Target, a B-like cyclin from flowering plants: MVGRRRATMESEMLPVLRSSVVKFLIQSAHDLEVPPIVKYSALSLFADRFYSSISGFTSSNDSSYWLLQPITESNLQLFALVSLWISSKLHTSHPPSIKLLKAFGDKMIKEQHFMTRDFLDAEVIFMRILNFEIGTANITFIFLEELLNQFKEVAKVGELVNWEACMDVMDLLYEKEETTVFYRSPCSSAAAILIASYLITVPVQEWEFPIVPWEYCKHNEQTANANGRIHQVVPFLLGLTAQ

Starting design, a minibinder of 75 residues: MTRKERIRKRAGRVKDILEDQYEELEKGSMSLDEVFEEIVKNHPEAKLKLILKDYPEEVREKAAIVLFYILEELK

Structure prediction before any mutation:
Amino acid sequence: MVGRRRATMESEMLPVLRSSVVKFLIQSAHDLEVPPIVKYSALSLFADRFYSSISGFTSSNDSSYWLLQPITESNLQLFALVSLWISSKLHTSHPPSIKLLKAFGDKMIKEQHFMTRDFLDAEVIFMRILNFEIGTANITFIFLEELLNQFKEVAKVGELVNWEACMDVMDLLYEKEETTVFYRSPCSSAAAILIASYLITVPVQEWEFPIVPWEYCKHNEQTANANGRIHQVVPFLLGLTAQ
Amino acid sequence: MTRKERIRKRAGRVKDILEDQYEELEKGSMSLDEVFEEIVKNHPEAKLKLILKDYPEEVREKAAIVLFYILEELK
């Protein structure tokens, strides 16, 4: 484990809020019936990148970030739905409409009512905090899918690993604040999730876990990082959200 | 069925074995390889190939972390 990071000041509320809102995001993805790629792209954008950046905006004098002044569970739930919306626009031809999202938010966000404009404003804030770097080529789900497919091609044990188990484990890990750094190396994370899912699914007497070519997964991760995904902007997304 | 119920249904006898090693795994005083060797020792009928020895240490350490949180979820 590479060095422990210690914050100068730790807020007990922020870890509790993160877990609660990640659970809300996962439940919302289920209720909105989004594909797994949309769900895990949104989790990566929200939990891995957006949430780690927001504490600096609560005390800012910049009124452009008013939906984070202060940080509340309801405001974070709005941003969680926005992460699903952005991810849906990236990965599907038929993303939910803003009207659908508002109706969903009215039902699911209990303590505050948000207007259509609030979703639009939240999307702009979200994009600015991410520096418009919304590429999703380097998320654990994509590497897990690749490993599982290769695993099934090489060994009978791949037929025993269940996608539901893998996603259950991945969701569990996303809900834990302590695992935030876990997802920074998606290939090794995907391999670990696959291994753990196999071990809890297959009876001990039948354990024969084959060598999977995780080196190719690691190479693809390094290639994706090197291709500069951080400068990519999706112009059609910006045009769609302006409407 | 809830996620907890699905994990519990799958974890079965592995849960019991891993819980015996839970405290040592949590403290980092026992590696995943040592956990697997203890499982094989306690279940000699298991035909376990320790293919994890062919993975880098970071993958093995992360798998142990995943198993730890699975067990914590079942409590």

The site on the target has an acidic edge (Glu164, Asp168, Glu175), a nonpolar helical surface (Leu172, Leu173, Ala192, Ile195, Ala196, Leu199, Ile200) and an aromatic stretch from Trp207 to Trp214. The binder's helix 1 meets the acidic edge, helix 3 lies on the nonpolar surface, and helix 2 and the following loop reach the aromatic stretch. Residues numbered up to 75 are the binder's unless stated otherwise, and higher numbers are the target's. All structures and changes in binding described here are predicted, not measured. Each trial mutates the parent, the best design so far.

Problem. If the variant with Arg6→Lys and Leu67→Val were made, would it lose grip on the target?

Solution. Yes, its predicted grip would loosen greatly, so the starting design remains the parent. In helix 1, Arg6 forms salt bridges with target Glu164 and Asp168, whereas lysine keeps only the second. In helix 3, Leu67 rests against target Ala196, which the shorter valine only grazes. Either loss of reach could contribute.

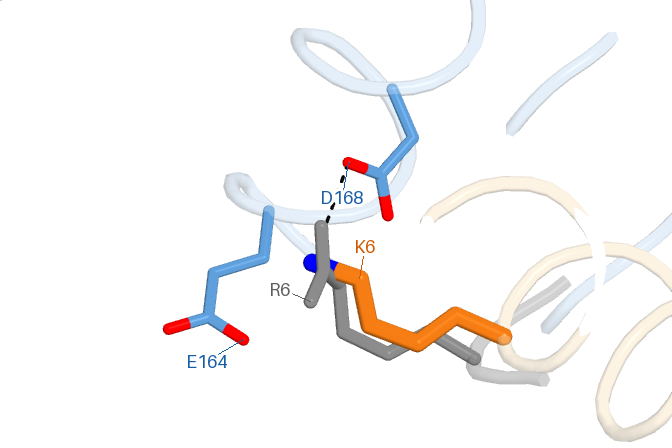
Arg6→Lys beside target Glu164 and Asp168, with the old side chain gray, the new one orange and target residues blue. Here and below, any dashes link polar atoms that lie close in one sampled model; the description keeps to bonds found in a majority of the models.

Problem. Do Glu58→Asp and Glu61→Asn improve complementarity at the interface?

Solution. No, predicted binding is about the same, and neither mutation is kept. In helix 3, Asp58 gives up glutamate's packing against target Ser188 but preserves the hydrogen bond, which may be enough. Position 61 has no lasting contact either way.

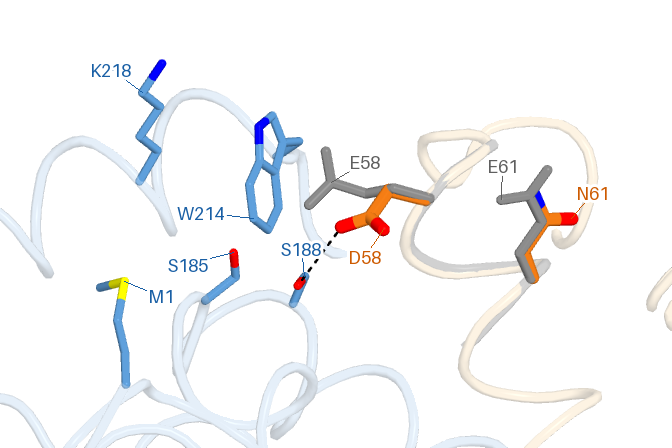
Glu58→Asp and Glu61→Asn, with target Ser185, Ser188 and Trp214.

Problem. Do Val14→Thr, Glu58→Arg, Leu67→Phe and Tyr69→Val make the binder–target association less stable?

Solution. Yes, the modelled association weakens, and the parent stays. Arg58 exchanges the hydrogen bond to target Ser188 for a salt bridge with Glu221. Further along helix 3, Phe67 adds target Leu199, and Val69 trades Thr179 for Leu172. Position 14 in helix 1 still only skims the target. These mixed changes single out no cause.

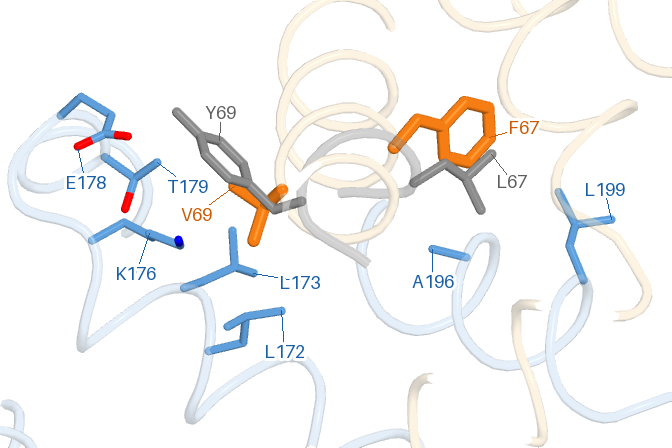
Tyr69→Val and Leu67→Phe, with target Leu172, Leu173, Lys176, Ala196 and Leu199.

Problem. Would a variant with Asp16→Pro, Ser31→Ala, Lys62→Asn and Val66→Ile lose grip on the target?

Solution. No, its grip is predicted to tighten, and all four mutations pass into the new parent. In helix 3, Ile66 keeps target Leu173, Ala192 and Ala196 and trades Phe182 for Ile193. Lys62 hydrogen-bonds to target Phe182, Ser185, Ser188 and Ser189, while asparagine retains only Ser188. Positions 16 and 31 make no steady contact. Isoleucine's extra carbon may fill the nonpolar surface better, though its effect is not isolated.

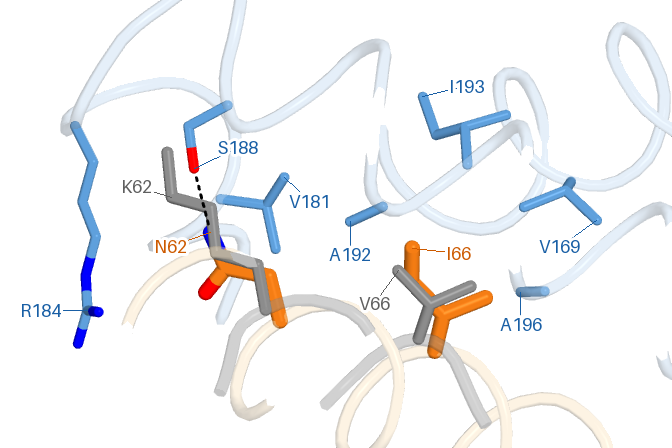
Val66→Ile and Lys62→Asn, with target Ser188, Ala192, Ile193 and Ala196.

Problem. Do Asp54→Glu, Tyr55→Phe, Leu67→Ile and Tyr69→Phe improve the fit to the target?

Solution. No, predicted binding worsens sharply, and the set is dropped. In the loop, position 55 loses target Phe209, while position 54 still only brushes Ile211. Ile67 gives up packing against Ala196, and Phe69 exchanges Glu178 for Leu173 and Thr179. Even conservative substitutions can disturb packing, a plausible cost here.

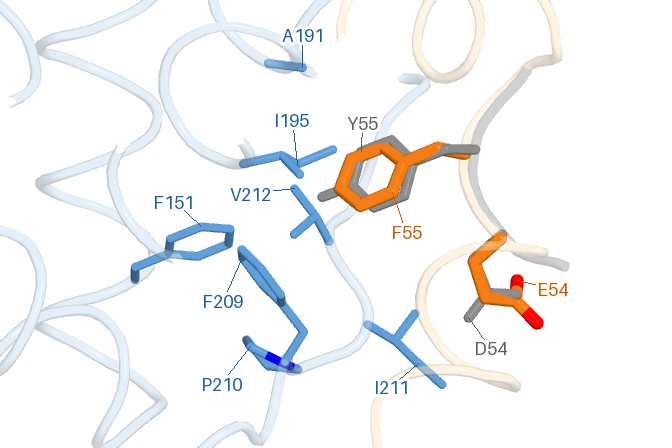
Tyr55→Phe and Asp54→Glu, with target Ile195, Phe209, Ile211 and Val212.

Problem. Do Pro44→Lys and Tyr69→Phe make the association less stable?

Solution. Yes, it is predicted to be much less stable, so the parent stands. Tyr69 lies against target Lys176 and Glu178, whereas phenylalanine lies against Leu173 and Thr179. Tyrosine's hydroxyl may suit those charged neighbours. Loop position 44 has no steady contact in either form, but losing a rigid proline could also matter.

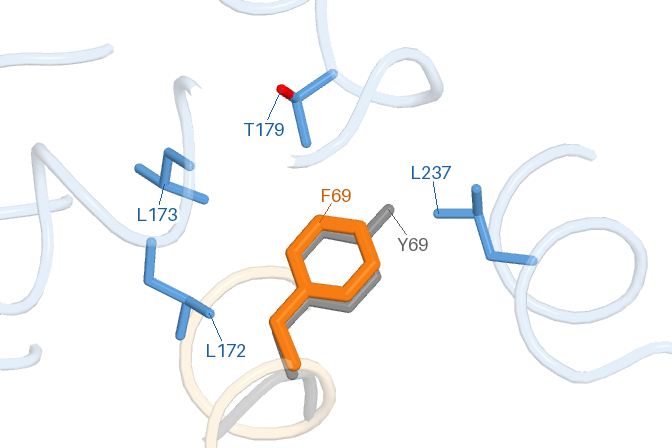
Tyr69→Phe near target Leu172, Leu173 and Thr179, with the old binder laid onto the new pose.

Problem. If Arg3→Gln, Ile39→Met, Leu48→Val and Ala63→Gln were made together, would the binder lose grip?

Solution. Yes, its computed grip would loosen greatly, and none is kept. The variant cannot be placed reliably, so its contacts are unknown. In the parent, Arg3 of helix 1 pairs with target Glu175, Ile39 and Leu48 lie by Trp207, and Ala63 of helix 3 sits against Ala192 and Ile195. Lost charge and crowding at position 63 are possible causes.

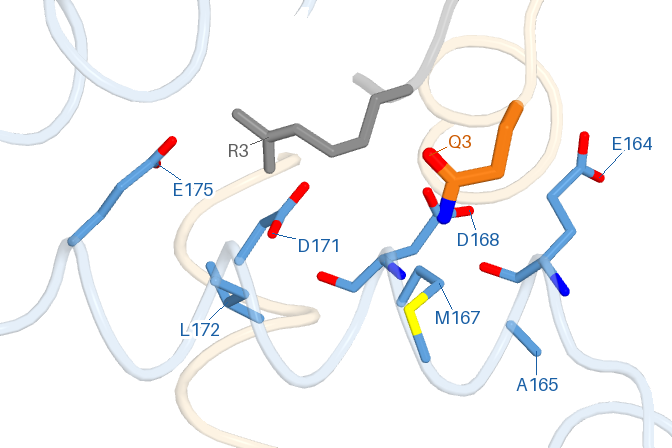
Arg3→Gln laid onto the parent's pose, near target Asp168, Asp171 and Glu175.

Problem. Do Arg6→Glu, Ala46→Met, Tyr55→Leu and Asn62→Tyr improve complementarity?

Solution. No, modelled binding is far worse, and the parent is unchanged. Glu6 loses both salt bridges and brings negative charge to the acidic edge, where repulsion is likely. In the loop, Met46 leaves target Trp207, and Leu55 trades Ile195 and Phe209 for Trp214. Tyr62 packs against Phe182 and Ser188 but lacks asparagine's hydrogen bond.

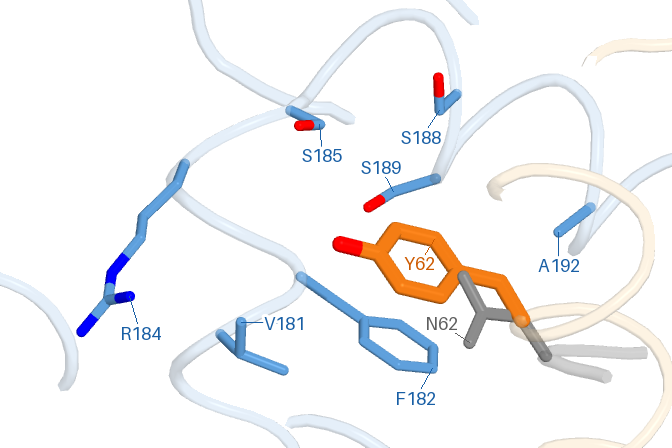
Asn62→Tyr, with target Phe182, Ser185, Ser188 and Ser189.

Problem. Do Asp20→Glu and Ala46→Asn destabilize the association?

Solution. Yes, predicted stability falls, so both are set aside. Ala46 rests against target Trp207, a contact the polar asparagine does not maintain, which may explain the decline. Position 20 in helix 1 has no steady contact with either side chain.

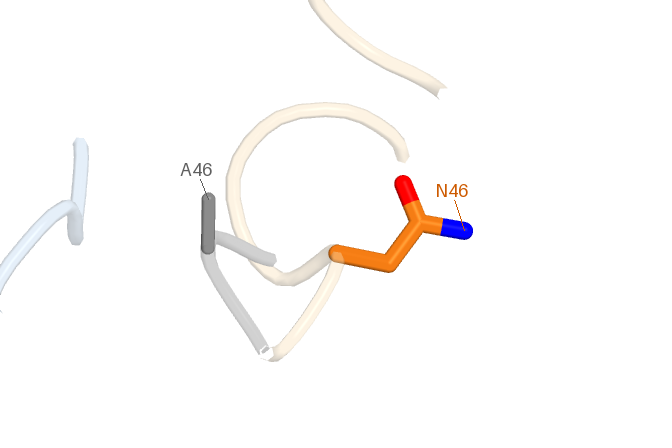
Ala46→Asn, with the old binder laid onto the new pose and no target residue close enough to draw.

Problem. Would a variant with Asp20→Glu and Val35→Ala lose grip on the target?

Solution. Yes, its grip is expected to loosen, and the parent stays. Neither position steadily touches the target before or after, so direct contacts do not explain this. Trimming Val35 in helix 2 might alter the binder's own packing, and elsewhere Ala46 does move from target Trp207 to Val204.

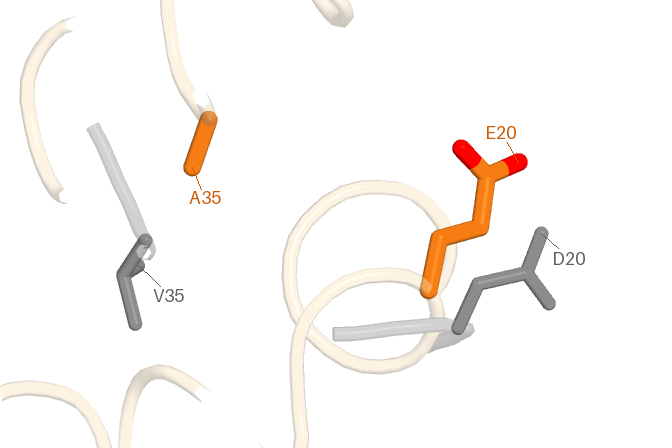
Asp20→Glu and Val35→Ala, with no target residue close enough to draw.

Problem. Do Ile7→Arg, Pro56→Trp, Asn62→Glu and Ile70→Val make the interface more complementary?

Solution. No, predicted binding deteriorates badly, and all four are dropped. No dependable arrangement of the complex emerges. In the parent, Ile7, Pro56 and Ile70 touch target Asp168, Trp214 and Ile200 respectively, and Asn62 hydrogen-bonds to Ser188. Changing size or charge at four contact points leaves the cause open.

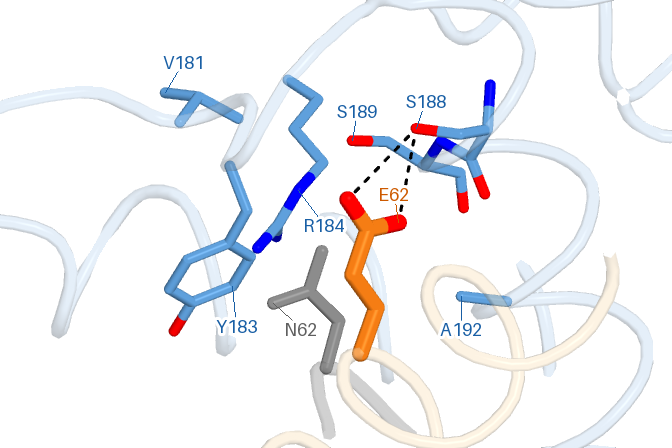
Asn62→Glu, with target Arg184, Ser188, Ser189 and Ala192.

Problem. Do Pro56→Ile and Glu61→Asn make the association less stable?

Solution. Yes, computed stability drops steeply, so the parent stands. The binder shifts on the target, and loop position 56 leaves Trp214 for Val234. Position 61 still has no lasting contact. Since Glu61→Asn also appears in an earlier neutral pair, suspicion falls on losing proline, whose ring may hold the loop in shape.

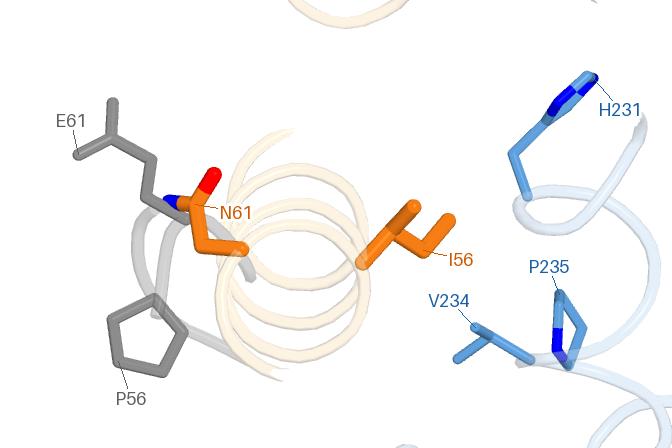
Pro56→Ile and Glu61→Asn, with target His231, Val234 and Pro235 and the old binder laid onto the new pose.

Problem. If Glu58→Thr, Ala63→Leu, Ile66→Met and Tyr69→Trp were made, would the binder lose grip?

Solution. Yes, its predicted grip would be far looser, and nothing carries forward. Thr58 keeps the hydrogen bond to target Ser188, Leu63 trades Ala192 for Ala196, Met66 adds Val169 and Ser189, and Trp69 hydrogen-bonds to Glu177. These contacts do not account for the decline, though added bulk may keep helix 3 from seating well.

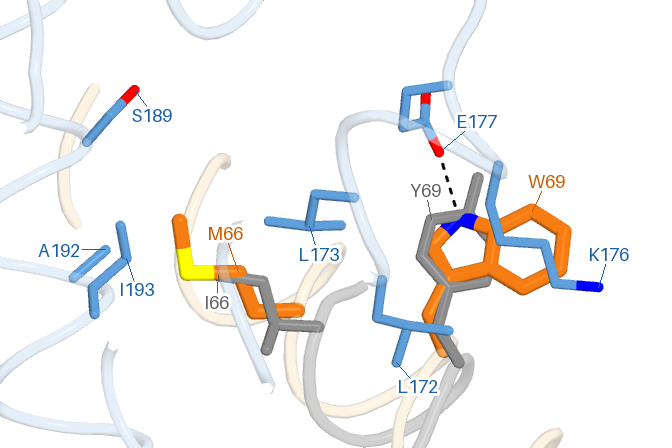
Ile66→Met and Tyr69→Trp, with target Leu173, Lys176, Glu177, Ala192 and Ile193.

Problem. Do Arg6→Lys, Arg13→Leu, Asp54→Ala and Ala63→Arg improve complementarity?

Solution. No, binding is predicted to be much worse, and the parent remains. The variant's position is too uncertain to assign contacts. The parent's Arg13 and Asp54 only graze the target, so likelier causes are disturbing Arg6's two salt bridges and forcing a long, charged residue at 63 against target Ala192 and Ile195.

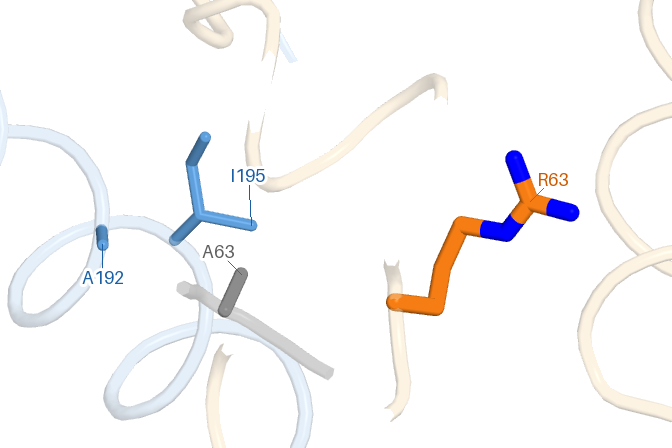
Ala63→Arg laid onto the parent's pose, beside target Ala192 and Ile195.

Problem. Do Val14→Thr, Leu50→Gln, Glu58→Asp and Tyr69→Trp make the complex less stable?

Solution. Yes, it is modelled as far less stable, and the set is discarded. No trustworthy placement is found. In the parent, Val14 meets target Ile200, Tyr69 meets Lys176 and Glu178, and Leu50 has no steady partner. Asp58 is tolerated in an earlier pair, so polarity at 14 or bulk at 69 may matter more.

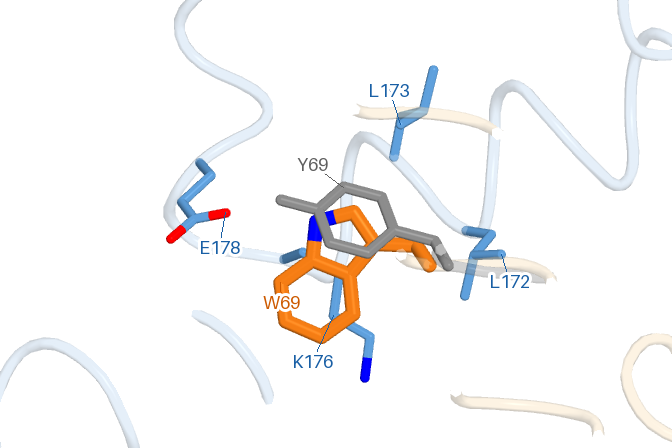
Tyr69→Trp, with target Leu172, Leu173, Lys176 and Glu178.

Problem. Would a variant with Asp20→Glu and Gln21→Ile lose grip on the target?

Solution. No, its predicted grip would tighten, and it becomes the parent. In helix 1, Gln21 has no steady contact, but isoleucine packs against target Leu199 and Trp207. Nearby Leu18 gains Leu199 and Ile200, while Val14 and Ala63 lose their packing. Glu20 stays off the target and also occurs in two losing trials, so the likely source of the gain is Ile21 covering a hydrophobic patch.

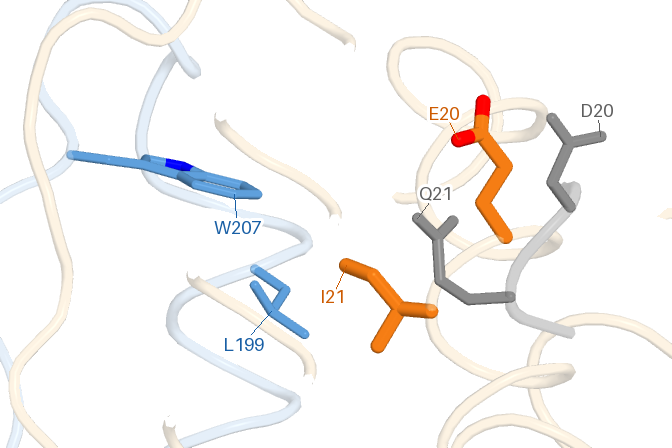
Gln21→Ile and Asp20→Glu, with target Leu199 and Trp207 and the old binder laid onto the new pose.

Problem. Do Ile66→Phe and Leu67→Glu improve the fit at the interface?

Solution. No, computed binding worsens greatly, and neither is kept. Phe66 gains target Ser189 but loses Val169 and Ala196. Glu67, like leucine in this parent, only brushes the target, yet it brings a charge beside nonpolar Ala196 and Leu199. The rigid ring, the poorly matched charge or both could be responsible.

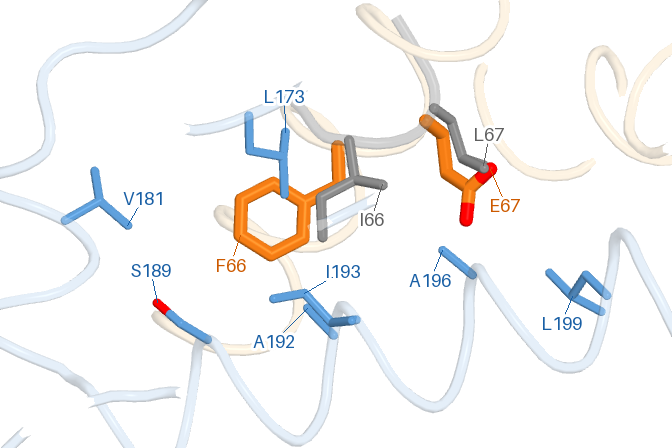
Ile66→Phe and Leu67→Glu, with target Leu173, Ser189, Ile193, Ala196 and Leu199.

Problem. Do Lys49→Tyr, Leu50→Ile, Tyr55→Phe and Tyr69→Phe make the association less stable?

Solution. Yes, predicted stability declines, and the parent stays. In the loop, Tyr49 settles against target Glu208 and Ile50 makes glancing contacts, while Phe69 in helix 3 adds Glu178 and Thr179. Phe55 loses target Ala191 and, lacking a hydroxyl, the hydrogen bond to Val212's backbone. That loss may outweigh the additions.

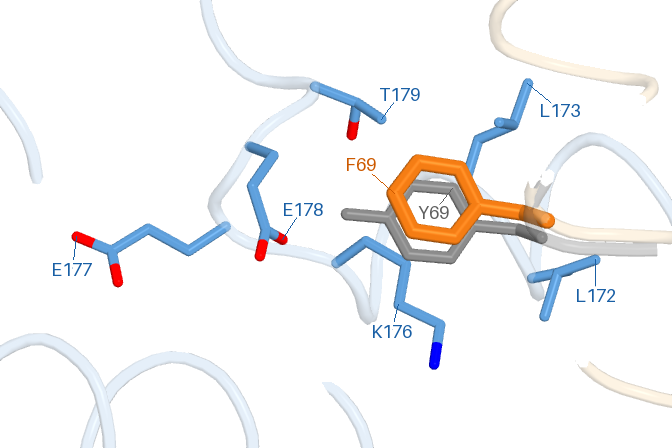
Tyr69→Phe, with target Leu172, Lys176, Glu178 and Thr179.

The best design carries Asp16→Pro, Asp20→Glu, Gln21→Ile, Ser31→Ala, Lys62→Asn and Val66→Ile. It is predicted to bind far better than the start, with a confidently modelled interface.

Its sequence: MTRKERIRKRAGRVKPILEEIYEELEKGSMALDEVFEEIVKNHPEAKLKLILKDYPEEVRENAAIILFYILEELK

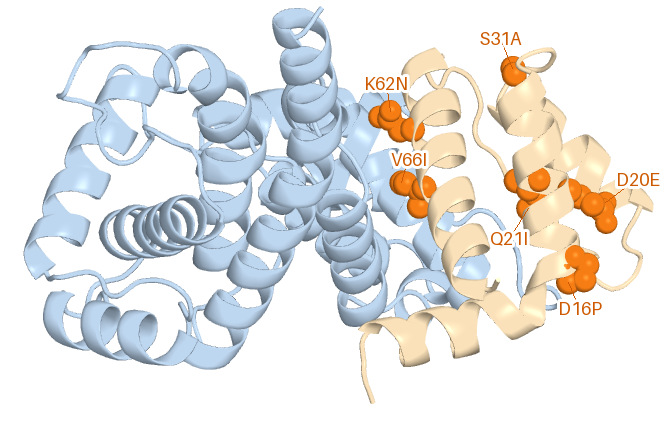
The whole final complex, with the target pale blue, the binder pale orange and side chains that differ from the start as orange spheres.

Against this target, the predictions favor positive charge at the acidic edge, where binder Arg3 pairs with Glu175, and Arg6 and Arg10 with Glu164 and Asp168. On the nonpolar surface they favor hydrophobic side chains: Ile66 against target Val169, Leu173, Ala192, Ile193 and Ala196, Val59 against Ala191 and Ala192, and Leu18, Ile21 and Phe36 around Leu199, with Ile21 also reaching Trp207. Around these, they favor keeping Tyr55 bonded to target Val212's backbone, Pro56 against Trp214, an acidic residue at 58 bonded to Ser188, and Tyr69 beside Lys176.

They disfavor replacing Arg6 or Pro56, enlarging Ala63, putting methionine or phenylalanine at 66, and exchanging Leu67, Tyr55 or Tyr69 even for close relatives. Because every trial combines mutations, each of these preferences is an inference rather than an isolated effect.